# Shaping a nanobody against a bacterial DUF5678 protein

The surface covered by this nanobody comprised a largely hydrophobic helical face with charged edges, a loop leading into an exposed strand, and part of a further helix. It belonged to a bacterial DUF5678 domain-containing protein. Every structure and outcome below was computed, and none was measured.

Target sequence: MSKKELFEKNLVLTTEFSRYVLEHPEVAEQIPKDAVVVILPEYDQEIAGENLKVAEARREKNQPMILVRVKRLAPPRKSRLIRPIVEMVPA

Starting nanobody: EVQLVESGGGLVQPGGSLRLSCAASGSISSIFFKAWYRQAPGKGRELVAGITGDGEINYADSVKGRFTISRDNAKNTLYLQMNSLRPEDTAVYYCAFLLLVDGDFVIVFYWGQGTLVTVSS

Structure prediction before any mutation:
Amino acid sequence: MSKKELFEKNLVLTTEFSRYVLEHPEVAEQIPKDAVVVILPEYDQEIAGENLKVAEARREKNQPMILVRVKRLAPPRKSRLIRPIVEMVPA
Amino acid sequence: EVQLVESGGGLVQPGGSLRLSCAASGSISSIFFKAWYRQAPGKGRELVAGITGDGEINYADSVKGRFTISRDNAKNTLYLQMNSLRPEDTAVYYCAFLLLVDGDFVIVFYWGQGTLVTVSS
């Protein structure tokens, strides 16, 4: 997996985690101050391994860490256009 | 490192208004969400309002129509306008950011130290 692919996949996972936290307020209660958040997709060990490796390397002494284990992602959202009007402009 | 500092808390009568601010400082690469939480005495911390990086906004049902979350990206500041305040809004209000730390893809969840809001006759 290229570094670009890893970054793009992590961006998706992190965006979805942020939405999950907002939808589930009790999750924030579990997160200590200044915690490193490590997202671990169970379906992709290469991503999970790299994420844990980078987090451990950057983690400071006594810095909390939380692990977010993800079994799978739901499909991407469909188009948000609601009944658009499509018109042609004659040449 | 990133530091979050809340301000704007105080004592106000029921029906009154306050505006909270949260200033973020330090090296910030990307922000995945910004939010206000509150914690009343003897209770857990609860979401008040949040904004995702792509602009989706979520409010707790108890504050909808009364509170407005907003941001000033030029000043790295998050705001909470609180109107029609009630005694049950009394709490310590915390800002929280989920963000990417420069250098690596490392995600950190930061909390501020809190600002007290008291709504009392």

Residues are numbered sequentially along each chain, without an antibody numbering scheme. The binder's CDR1 and CDR2 loops met the helical face, while CDR3 paired with the target strand around Ala35 and Val37. Each variant was built from and compared with the reference, the best design up to that point.

## The helical face and the strand edge

The first variant combined F33I, D54P, F109L and Y110D, and was flagged in modeling as probably far looser than the reference. Binder Phe33 had rested on target Ser18, Val21 and Leu22, Asp54 had formed a salt bridge with target Arg19, and Phe109 and Tyr110 had lain against target Ile31 and Asp34. The variant could not be placed reliably, so its contacts and the responsible mutation remained unknown.

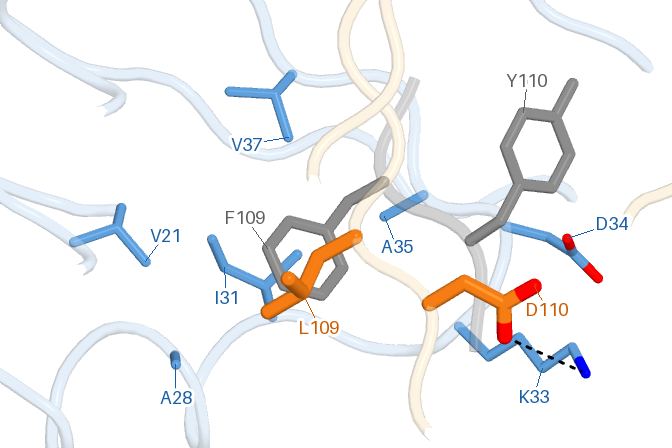
F109L and Y110D near target Ile31 and Asp34, with old side chains gray, new ones orange and target residues blue. Only one of the repeated predictions is pictured each time, with dashes for its possible hydrogen bonds; the text counts only contacts that most of the models share.

Modeling suggested that with F33Y, N58L, F109Y and Y110F the binder lost much of its affinity. Binder Leu58 gained contact with target Leu22, and Tyr109 kept its backbone hydrogen bonds. However, Tyr33 left target Ser18, Phe110 only grazed target Asp34, and hydrogen bonds to target Glu29 and Arg58 disappeared. These scattered losses singled out no mutation.

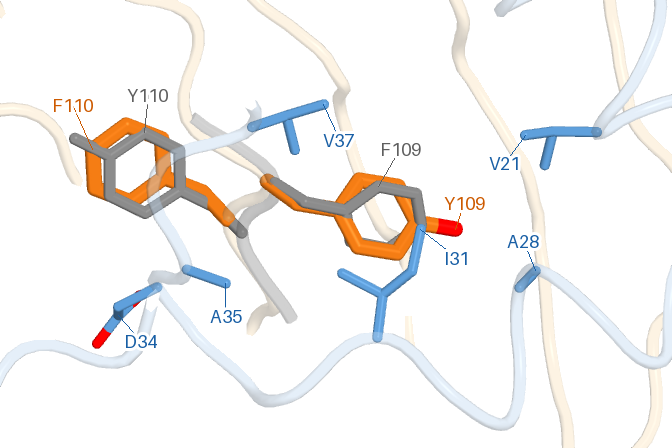
F109Y and Y110F near target Ile31, Asp34 and Ala35.

The E56I and N58K variant was predicted to bind more avidly than the reference. Both CDR2 positions had previously only brushed the helix. Now Ile56 lay against target Arg19, while Lys58 touched target Leu22 and formed a salt bridge with Glu23. Long charged side chains also offer hydrocarbon stems for packing, which plausibly helped in both places. Both mutations were carried forward.

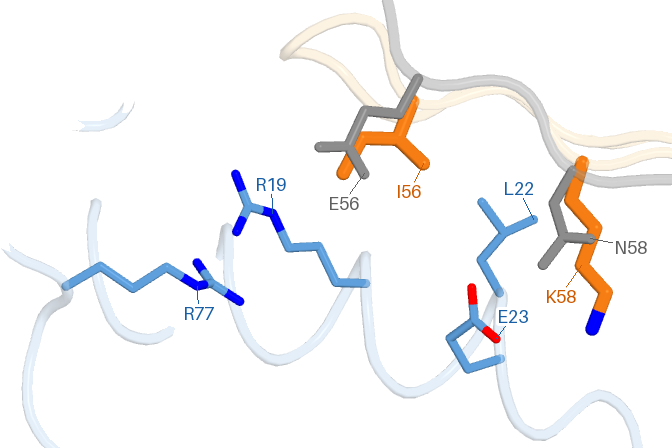
E56I and N58K beside target Arg19, Leu22 and Glu23.

According to the model, I56M, G103L, V108T and F109E greatly weakened the interface. Binder Met56 reached target Leu22 as well as Arg19, and Leu103, like the glycine, made no lasting contact. Thr108 lost the valine's packing on target Asp34 and Val36, and Glu109 lost the backbone hydrogen bonds to target Asp34 and Ala35. Disrupted strand pairing, with a charge beside hydrophobic target Ile31, was a likely cause.

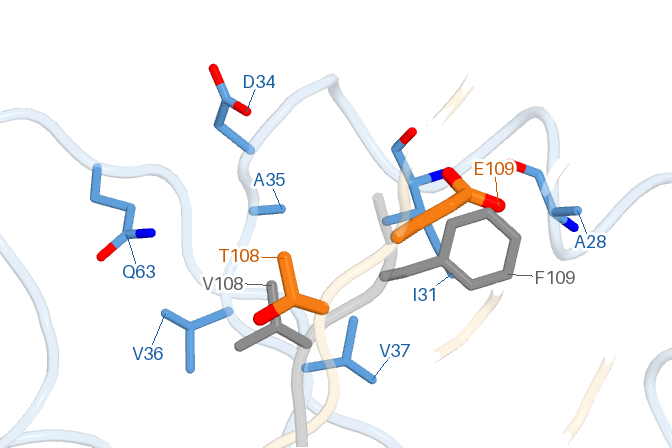
V108T and F109E near target Ile31, Asp34, Ala35 and Val36.

## CDR3 between helix and strand

F105R with V108A was flagged by the model as probably much looser than the reference. Binder Phe105 had covered target Phe7, Asn10, Leu11 and Thr14, whereas the arginine merely skimmed target Glu50 and Val54. The smaller Ala108 hardly met the strand. Both mutations gave up packing, and arginine seemed a poor match for the mostly nonpolar patch.

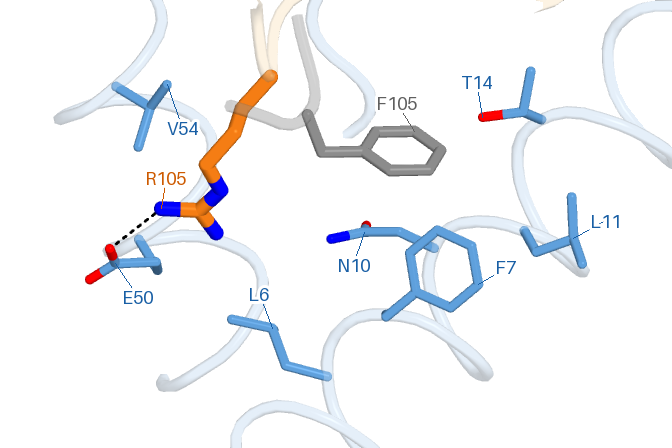
F105R with target Phe7, Leu11, Thr14, Glu50 and Val54.

Upon F33Y and I107L, modeling suggested a gain in affinity. Binder Tyr33 kept target Val21 and Leu22 but not Ser18. Leu107, like the isoleucine, touched target Thr14, Val37 and Ile39 and bonded to the Val37 backbone. Elsewhere, contacts with target Pro25 and Ala28 appeared while others faded, leaving the gain without a clear explanation. Both mutations entered the reference.

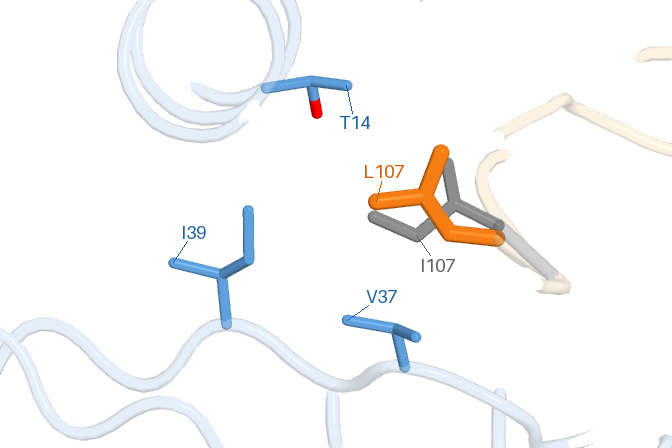
I107L among target Thr14, Val37 and Ile39.

The variant carrying Y33F, D102E, F105Y and V106I was predicted to bind less avidly. Binder Phe33 regained target Ser18, but Glu102 lost the aspartate's salt bridge to target Arg58, and Ile106 lost target Val54. Tyr105 touched target Lys3 and Phe7, abandoning Asn10, Leu11 and Thr14. Its added hydroxyl may have displaced the ring.

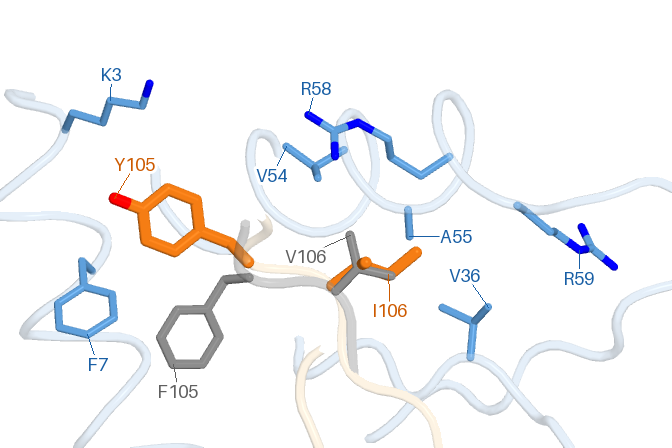
F105Y and V106I near target Lys3, Phe7, Val54 and Arg58.

The model indicated that V108L and F109I sharply weakened the interface. Binder Leu108 shifted from target Asp34 to Val36. Ile109 still touched target Ile31 but lost Ala28 and the backbone bond to Asp34, and binder Trp111 lost its hydrogen bond to target Ile31. Hydrophobicity alone was apparently insufficient here, where shape may also have mattered.

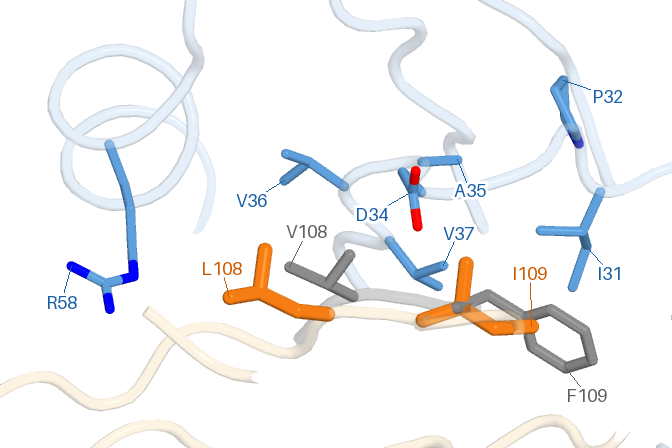
V108L and F109I along target Ile31, Asp34, Ala35 and Val36.

## CDR2 and the CDR3 strand

I51T with I57F came out of modeling as probably indistinguishable from the reference, which was kept. Both binder positions only grazed target Leu22, before and after. Such marginal contact may explain why changes in polarity and size mattered so little.

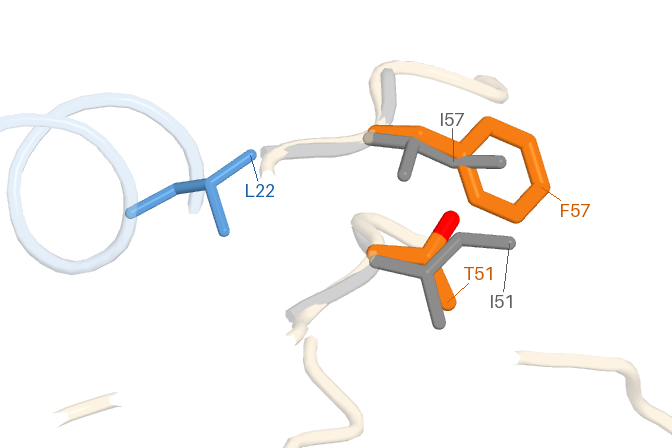
I51T and I57F near target Leu22.

Upon Y33F, I56D, K58Y and L107I, modeling pointed to a large loss of affinity. Binder Phe33 recovered target Ser18, and Tyr58 lay on target Leu22 and Glu23. But Asp56 gave up the isoleucine's packing on target Arg19 and Leu22, and Ile107 lost target Ile39. Reduced hydrophobic contact plausibly contributed, although this variant also undid both mutations of the preceding gain.

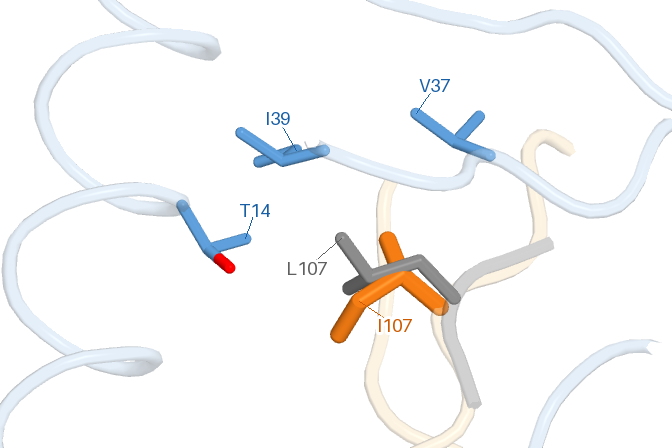
L107I beside target Thr14, Val37 and Ile39.

The Y33F, I56E, V101P and L107P variant was expected to bind far less avidly. Binder Phe33 again reached target Ser18, while Pro101 lost a faint contact with target Arg58. Glu56 traded packing for a potentially repulsive position near target Glu23. Pro107 kept a backbone bond to target Val37 but lost packing on Val37 and Ile39, consistent with proline's short reach.

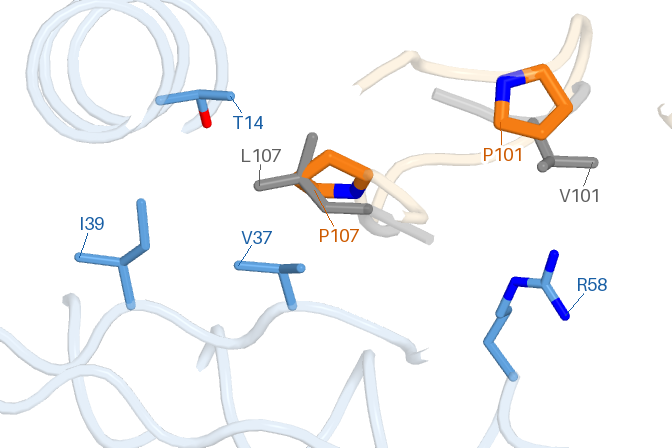
V101P and L107P with target Thr14, Val37, Ile39 and Arg58.

In the model, D102E and L107W weakened the interface. Binder Glu102 again failed to keep the salt bridge with target Arg58. Trp107 exchanged packing on target Val37 and Ile39 for Phe7 and Asn10, while binder Phe105 lost target Asn10 and Thr14. The bulky indole may have crowded its neighbor.

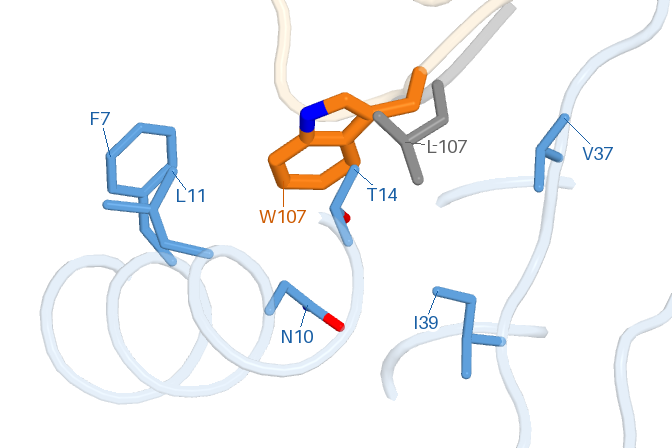
L107W among target Phe7, Asn10, Thr14 and Val37.

## The CDR3 tip and the flanking helices

S30R, G103E, D104Y and V106T together were flagged in modeling as probably tighter than the reference. In CDR1, Arg30 reached target Leu11, where serine had made no steady contact. Binder Tyr104 replaced a salt bridge to target Arg58 with packing against it, a pairing that often suits aromatic rings. Thr106 kept target Arg58 but lost Val54, and Glu103 had no stable partner. Credit could not be divided, and all four were carried forward.

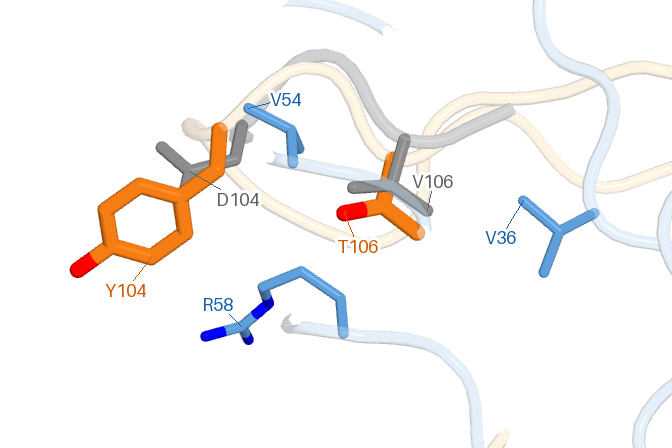
D104Y and V106T near target Val54 and Arg58.

With L98G and Y104F, modeling suggested that affinity fell steeply. Binder Leu98 had packed against target Phe17 and Val37, and glycine touched neither, probably leaving a cavity and a more flexible loop. Phe104 also moved from target Arg58 to Val54, so either mutation could have contributed.

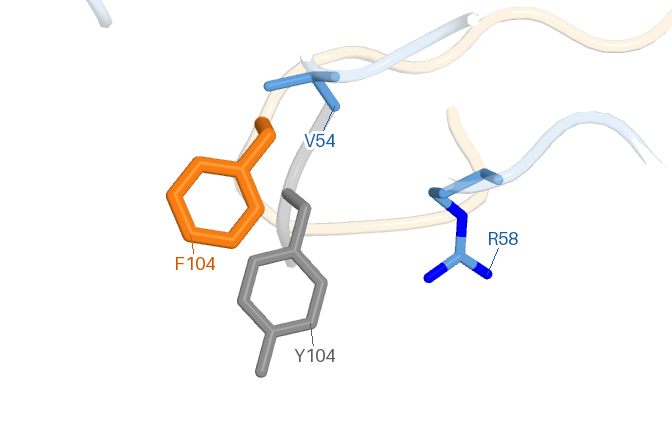
Y104F near target Val54 and Arg58.

The I56V, D102L, F105Y and L107I variant was predicted to bind much less avidly. The shorter binder Val56 lost target Arg19, and uncharged Leu102 could not form the bridge to target Arg58. Tyr105 retained only target Phe7, echoing the earlier tyrosine, while Ile107 matched the leucine's contacts. Several losses probably added up.

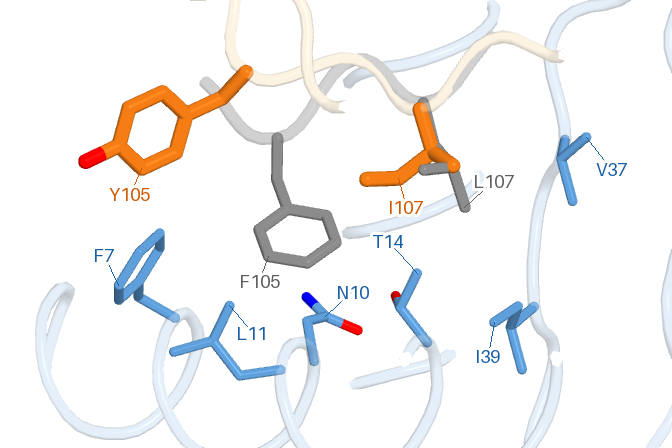
F105Y and L107I near target Phe7, Leu11, Thr14 and Val37.

The model indicated that E103D and F105L weakened the interface. Neither acid at binder position 103 held a target contact. Leu105 left the patch around target Phe7 and Leu11 for Arg58, making loss of the phenyl ring the likelier cause.

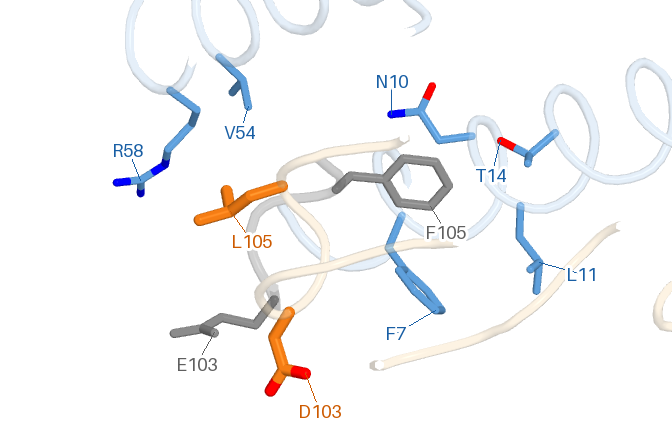
E103D and F105L with target Phe7, Leu11, Thr14 and Arg58.

## What this target wants

The best design carried S30R, F33Y, E56I, N58K, G103E, D104Y, V106T and I107L. It had a confidently modeled interface and was predicted to bind far better than the starting nanobody.

Final nanobody: EVQLVESGGGLVQPGGSLRLSCAASGSISRIFYKAWYRQAPGKGRELVAGITGDGIIKYADSVKGRFTISRDNAKNTLYLQMNSLRPEDTAVYYCAFLLLVDEYFTLVFYWGQGTLVTVSS

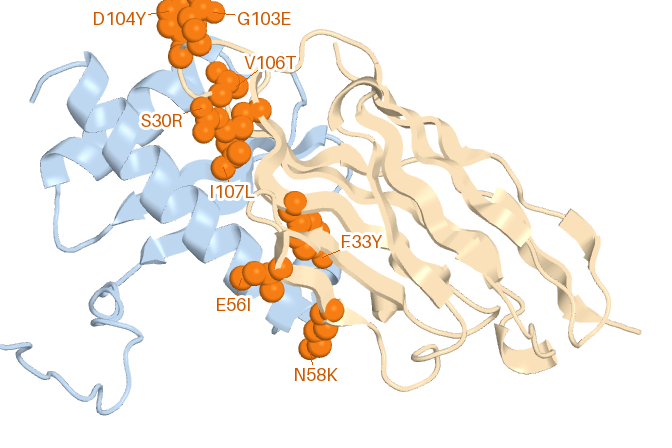
The final complex, with the target pale blue, the binder pale orange and side chains that differ from the start as orange spheres.

Since mutations always came in groups, preferences at single positions remain inferences. In CDR3, the predictions favored Phe105 on the target's Phe7–Thr14 patch, Leu98 against target Phe17 and Val37, and Leu107 between target Thr14 and Val37. They also favored Val108 and Phe109 along the target strand, with backbone pairing intact. Target Arg58 was best served by the binder's short, acidic Asp102 alongside aromatic Tyr104.

On the helical face, the predictions favored binder Tyr33 and hydrophobic Ile56 around target Leu22, Asp54 opposite target Arg19, and Lys58 opposite target Glu23. They argued against acids at binder positions 56 or 109, proline or tryptophan at 107, removing the side chain at 98, and even conservative replacements of Phe105 or Phe109.